# Antibody mutations at the helical face of an ArsC family regulator

The surface covered by this antibody Fv was a largely helical face of a cyanobacterial ArsC family transcriptional regulator. Small alanine side chains lay there beside a histidine, an aspartate and a glutamine, with a second helical segment and a stretch of strand close by. The face thus offered both nonpolar surface to rest against and polar groups to pair with.

Target sequence: MSDRLRVWSYNRCSTCRRALAWLQDRGQDHDLFDITSAPPLAADLAHAMDQLGRKALFNTSGQSYRALGAAAVKAMSDAEALEALSSDGKLIKRPFVICPDGTVLVGFKPEVWSETLSG

Starting Fv: VH: QVQLVQSGAEVKKPGSSVKVSCKASGGTSTYYIAHWVRQAPGQGLEWIGRIFPELGSINYNQKFKGRATITADKSTSTAYMELSSLRSEDTAVYYCARKDLDGSIPSEYWGQGTLVTVSS VL: QIQLTQSPSSLSASVGDRVTITCSASSSVDNVYWYQQKPGKAPKAWIYYADSLYSGVPSRFSGSGSGTDYTLTISSLQPEDFATYYCQQNDRLRVTFGGGTKVEIK

All structures were computed, and each change in binding reflects a model's assessment of the interface rather than a measurement. Residues are numbered sequentially along each chain, not by an antibody scheme. Binder residues are marked VH or VL, and the rest belong to the target.

In the starting model, VH Tyr31 lay across Ala42, Ala43 and Ala46, while VH Phe52 and VH Leu55 covered Ala43 and His47. Target Asp50 formed salt bridges with VH Arg50 and VH Lys99, and its backbone was hydrogen-bonded to VL Asn90. VL Arg92 paired with Glu115. Each mutant was compared with the parent sequence, meaning the best design up to that point, and only an improvement replaced that parent.

## VH Ile33Leu

With VH Ile33Leu, the binder was predicted to bind the target less avidly. The isoleucine, in CDR-H1, had only grazed Asp50. The mutant could not be placed reliably on the target, so its contacts offered no explanation. Leucine has the same size as isoleucine but branches farther from the backbone, which may have suited the local packing less well. Isoleucine was kept.

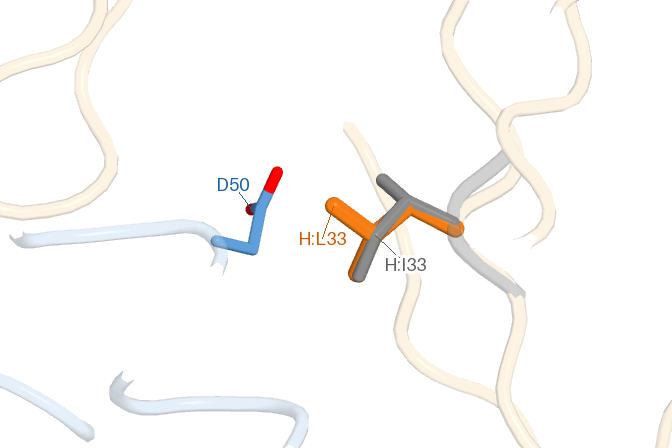
VH Ile33Leu near target Asp50, overlaid on the parent's pose, with the old side chain in gray, the new one in orange and the target in blue. The close-ups each come from a single predicted structure, whose polar contacts are dashed; only those that persist from model to model count as bonds in the text.

## VH Leu55Met

When VH Leu55Met was introduced, the modelled complex was weaker. This CDR-H2 leucine had rested against Ala43 and His47, and no dependable binding geometry emerged for the methionine. A flexible, unbranched chain may have covered that patch less effectively, although this remained a guess. The starting design stayed as the parent sequence.

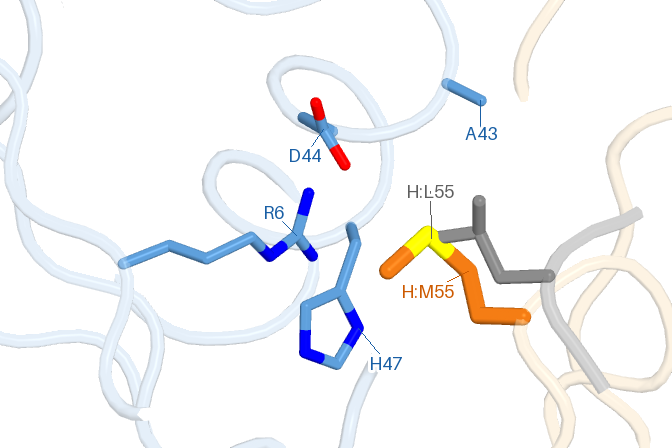
VH Leu55Met with target Arg6, Ala43, Asp44 and His47.

## VH Leu101Tyr

Let's talk about VH Leu101Tyr, which helped predicted binding. From CDR-H3, the leucine had touched Ala46 and Asp50. Tyrosine lay against Met49, Asp50 and Asp78, hydrogen-bonded to Asp50, and made a main-chain hydrogen bond with the backbone of Ala79. Its broad ring and polar hydroxyl probably suited a site where a methionine sat among acidic groups.

The rest of the interface adjusted. VH Phe52 reached Ala46, VL Asp30 met Leu52, and VL Arg92 met Thr103. Meanwhile, VH Lys99 lost its salt bridge to Asp50, and VH Gly103 gave up its backbone bond to Ala79. This mutant became the parent sequence.

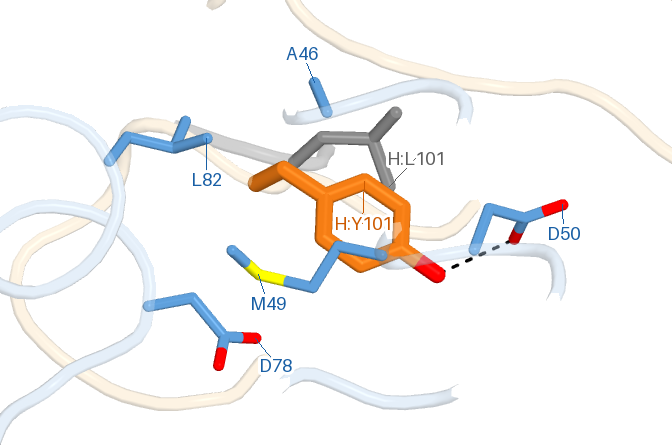
VH Leu101Tyr among target Ala46, Met49, Asp50, Asp78 and Leu82.

## VH Lys99Arg

With VH Lys99Arg, the Fv was expected to hold the target more tightly. In the new parent, this CDR-H3 lysine made only marginal contact with Asp50, whereas arginine formed a salt bridge with Asp78. Both side chains are positive, but arginine reaches farther and presents several hydrogen-bond donors on a flat guanidinium group. That may have made a nearby carboxylate easier to engage. The mutation was carried forward alongside VH Tyr101.

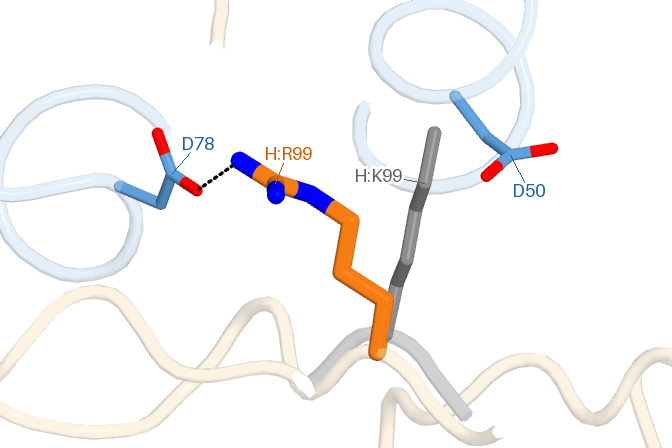
VH Lys99Arg with target Asp50 and Asp78.

## VH Leu55Val

When VH Leu55Val was introduced, the computed complex was weaker. Leucine now packed against Met1 as well as Ala43 and His47. Valine, one carbon shorter, merely brushed Met1 and Ala43 and no longer reached His47. Hydrophobic character apparently was not enough without the length to span the gap, and the mutation was set aside.

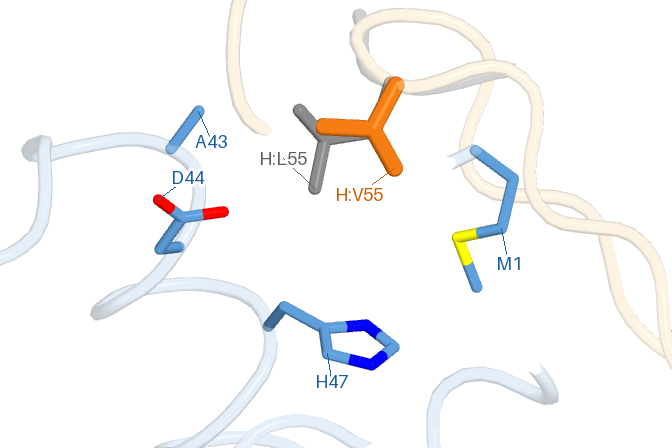
VH Leu55Val beside target Met1, Ala43, Asp44 and His47.

## VH Leu55Arg

Consider VH Leu55Arg, which hurt predicted binding severely. The leucine had covered Met1, Ala43 and His47, but the arginine mutant's position on the target was too uncertain for its contacts to be read. Burying a charged group costs hydration energy, so a long cation was plausibly a poor match for this largely nonpolar contact. The parent sequence was unchanged.

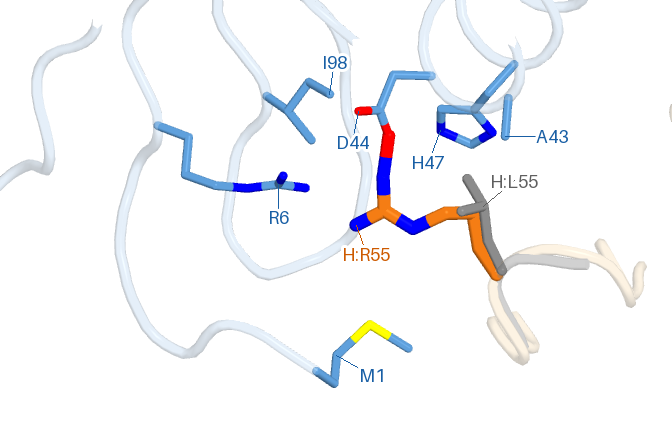
VH Leu55Arg with target Met1, Arg6, Ala43, Asp44, His47 and Ile98.

## VL Leu93Gly

With VL Leu93Gly, the binder was predicted to bind about as well as before. The CDR-L3 leucine had lain against His47, Gln51 and Gly102, while glycine kept only a faint contact with Gln51. The hydrogen bond from VH Asn59 to the Asp101 backbone also disappeared, as did the contact between VL Asp30 and Leu52.

These losses did not explain the neutral result, a reminder that a visible contact need not contribute much. With no improvement, leucine stayed.

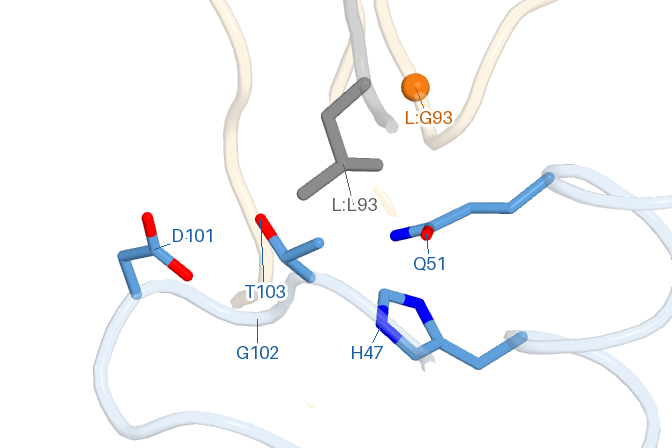
VL Leu93Gly near target His47, Gln51, Asp101, Gly102 and Thr103.

## VL Tyr49Ile

When VL Tyr49Ile was introduced, the predicted complex was far weaker. In the parent sequence, this CDR-L2 tyrosine lay over Gly53, Arg54 and Asp78 and hydrogen-bonded to Asp78. The mutant gave no trustworthy pose. A glycine leaves room for a flat ring to approach the backbone, and isoleucine, lacking both ring and hydroxyl, probably could not reproduce that fit. Tyrosine was retained.

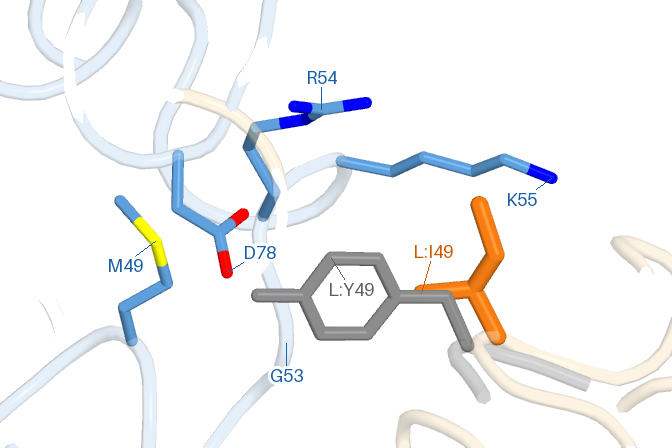
VL Tyr49Ile overlaid on the parent's pose, with target Met49, Gly53, Arg54, Lys55 and Asp78.

## VH Asp102Ala

Let's turn to VH Asp102Ala, which greatly reduced predicted binding. Aspartate and alanine alike only skimmed Ala79, so direct contacts did not account for the drop. The aspartate may have helped to shape CDR-H3 or to balance nearby charges, though neither role was established. The mutation was not kept.

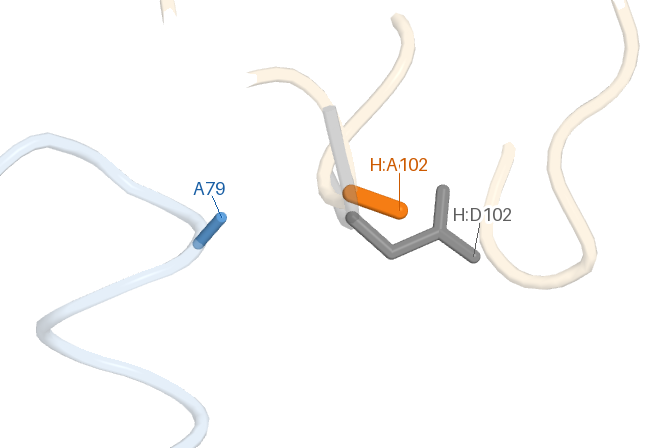
VH Asp102Ala beside target Ala79.

## VL Tyr49Arg

With VL Tyr49Arg, the Fv was expected to bind much less avidly. Arginine replaced the tyrosine's hydrogen bond to Asp78 with a salt bridge and packed against Met49 and Arg54. However, it no longer covered Gly53, and it brought its positive charge close to that of Arg54. Elsewhere, VH Arg99 switched from Asp78 to Asp50, and new hydrogen bonds joined VH Arg50 to His47 and VL Asn31 to the Asp50 backbone.

Repulsion may have contributed, but uncharged isoleucine had also fared very poorly. Loss of the tyrosine's particular fit was the simpler reading of both results, and the parent sequence kept it.

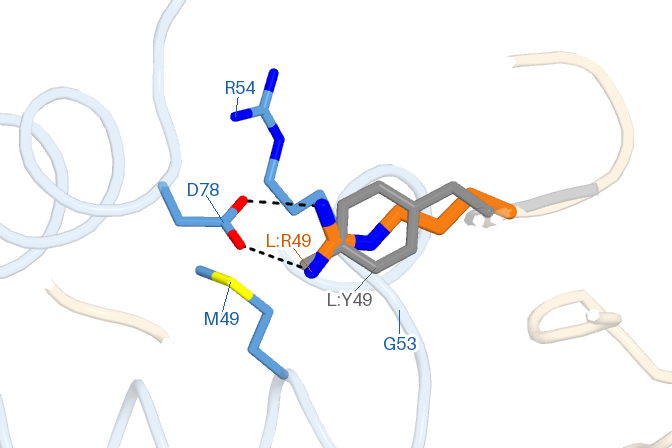
VL Tyr49Arg with target Met49, Gly53, Arg54 and Asp78.

## VH Leu55Met in the VH Leu101Tyr + Lys99Arg background

When VH Leu55Met was introduced into the updated parent, the modelled complex was again weaker. This time the contacts could be read, and methionine touched Met1, Ala43 and His47 just as leucine had. VH Arg50 gained a hydrogen bond to His47, while VH Arg99 lost its salt bridge with Asp78.

The local contacts did not distinguish the two residues. Leucine's branched shape may have fitted more snugly, or cost less freedom of motion on binding. It remained in place.

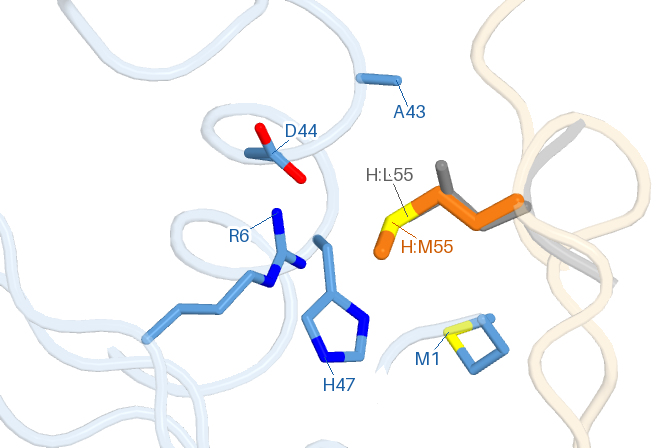
VH Leu55Met with target Met1, Arg6, Ala43, Asp44 and His47.

## VH Asp100His

Now take VH Asp100His, which hurt computed binding. Both the old and the new CDR-H3 side chains made only glancing contact with Asp78, leaving the result unexplained at the interface. As with VH Asp102, removing an aspartate might have disturbed the loop that presented VH Tyr101. The aspartate was kept.

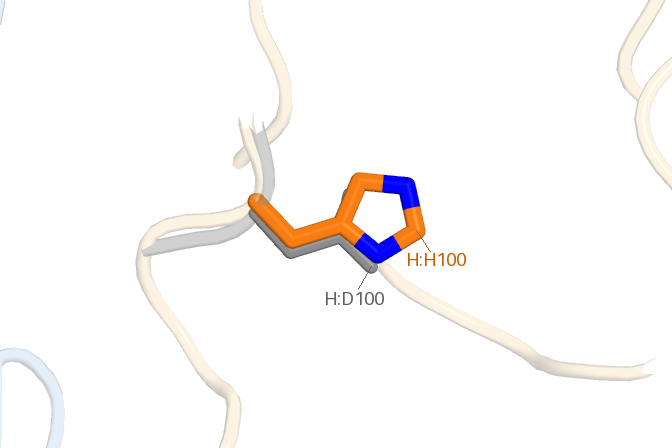
VH Asp100His, with no target residue near enough to be drawn.

## VL Leu93Phe

With VL Leu93Phe, the binder was predicted to grip the target less firmly. Phenylalanine rested on Thr103 instead of the leucine's partners, His47, Gln51 and Gly102. VH Arg99 exchanged Asp78 for Asp50, and VL Asn31 took over from VL Asp30 against Leu52.

Since glycine had been tolerated, the missing leucine contacts were unlikely to be the whole cause. More probably, the rigid, bulky ring was awkward to accommodate. The mutant was dropped.

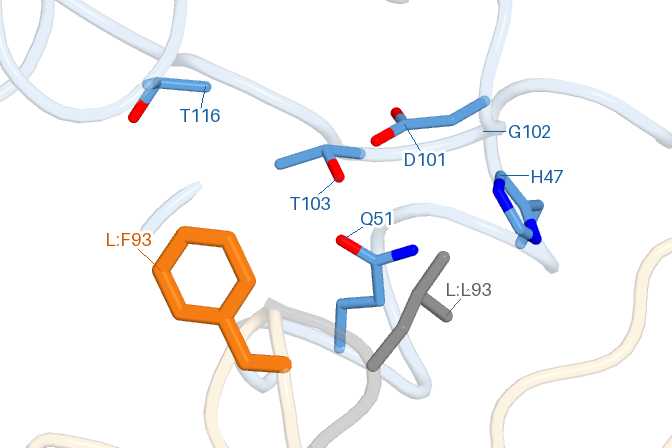
VL Leu93Phe among target His47, Gln51, Asp101, Gly102, Thr103 and Thr116.

## VL Leu93Gln

When VL Leu93Gln was introduced, the computed complex was weaker. Glutamine preserved the leucine's packing against Gln51 and Gly102 and made hydrogen bonds to His47, Gln51 and the backbone of Asp101. An amide must give up bonds to water when it enters an interface, and the new bonds may not have repaid that cost, which neither leucine nor glycine would incur. The parent sequence kept leucine.

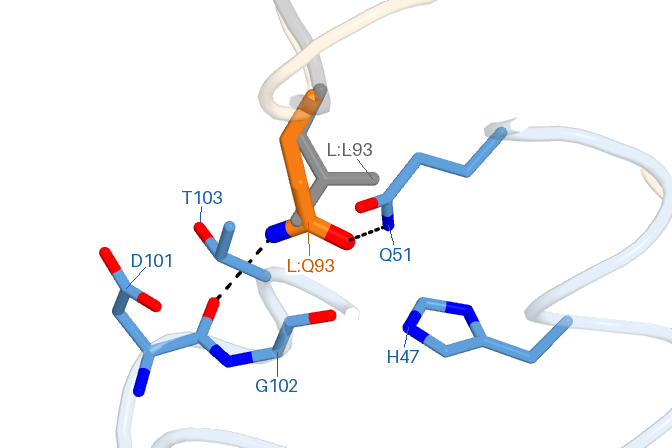
VL Leu93Gln with target His47, Gln51, Asp101, Gly102 and Thr103.

## VH Tyr101Leu

Let's talk about VH Tyr101Leu, a return to the starting residue that sharply lowered predicted binding. Leucine still touched Ala46 and Asp50, but lacked the tyrosine's packing against Met49 and Asp78 and its hydrogen bonds to Asp50 and Ala79. VH Gly103 recovered its backbone bond to Ala79, and VH Arg99 moved from Asp78 to Asp50. Packing was also lost between VH Phe52 and Ala43 and between VL Tyr49 and Asp78.

The exchange had now favored tyrosine in both directions, with either lysine or arginine at VH position 99. Tyrosine stayed.

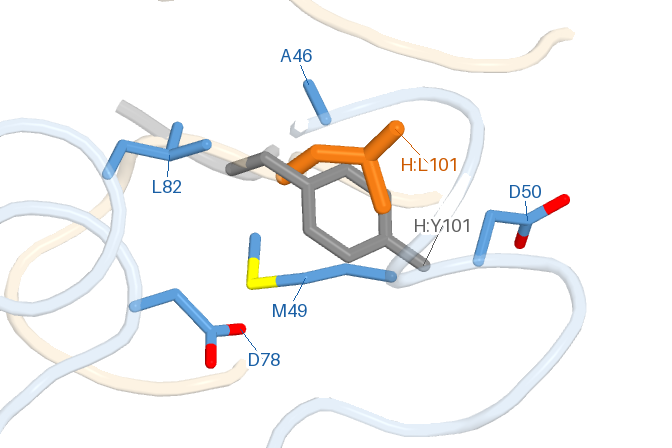
VH Tyr101Leu among target Ala46, Met49, Asp50, Asp78 and Leu82.

## VH Ser57Ile

With VH Ser57Ile, the Fv was expected to bind more avidly. The CDR-H2 serine had packed against Met1 alone, whereas isoleucine reached both Met1 and His47. In addition, VH Arg50 hydrogen-bonded to His47, VL Asn31 met Leu52, and VL Asn90 settled against Gln51. The larger nonpolar side chain probably extended the cover that VH Phe52 and VH Leu55 already gave the histidine. The mutation was carried forward.

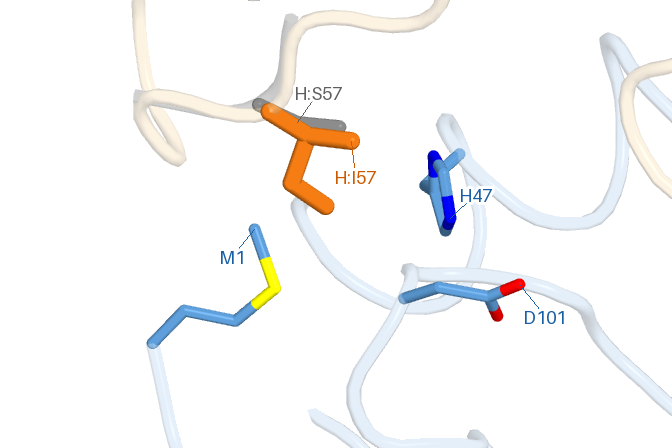
VH Ser57Ile with target Met1, His47 and Asp101.

## VH Ser57Ile + Lys99Arg + Leu101Tyr

The best design overall carried VH Ser57Ile + Lys99Arg + Leu101Tyr, with VL unchanged. Its predicted binding was far better than that of the starting Fv, and its interface was modelled with confidence.

Final Fv: VH: QVQLVQSGAEVKKPGSSVKVSCKASGGTSTYYIAHWVRQAPGQGLEWIGRIFPELGIINYNQKFKGRATITADKSTSTAYMELSSLRSEDTAVYYCARRDYDGSIPSEYWGQGTLVTVSS VL: QIQLTQSPSSLSASVGDRVTITCSASSSVDNVYWYQQKPGKAPKAWIYYADSLYSGVPSRFSGSGSGTDYTLTISSLQPEDFATYYCQQNDRLRVTFGGGTKVEIK

In this model, VH Arg99 paired with Asp50 rather than Asp78, so its benefit could not be tied to one particular salt bridge. On the VL side, VL Asp51 paired with Lys55 and Lys74, and VL Ser52 hydrogen-bonded to Lys74.

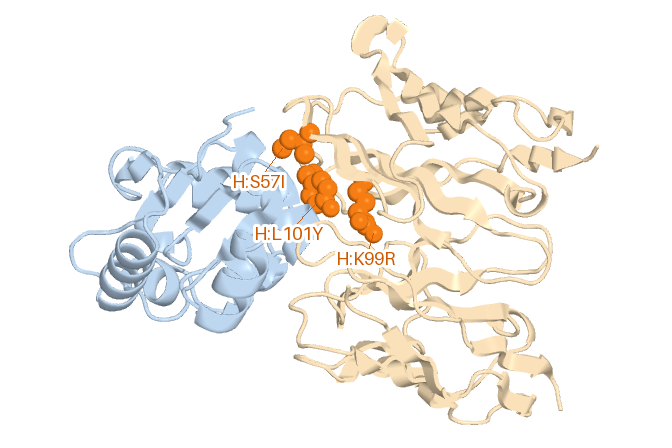
The whole final complex, with the target in pale blue, the binder in pale orange and the side chains of VH Ser57Ile + Lys99Arg + Leu101Tyr as orange spheres.

## What this target wanted from a binder

Around Asp50 and Asp78, the predictions favored tyrosines at VH 101 and VL 49, each combining broad packing with a hydrogen bond, and arginine over lysine at VH 99. Over Met1, Ala43 and His47, they favored branched hydrophobic side chains with enough reach: leucine at VH 55 and isoleucine at VH 57. VH Tyr31, VH Arg50, VH Phe52, VL Asp51, VL Asn90 and VL Arg92 also supported the modelled interface, but were never varied.

The predictions argued against a shorter, more flexible or positively charged residue at VH 55, and against giving up either of the tested tyrosines. VL 93 tolerated losing its side chain, but not receiving a bulky ring or a polar amide. VH Ile33, VH Asp100 and especially VH Asp102 were better left alone, even though they had little contact with the target when mutated.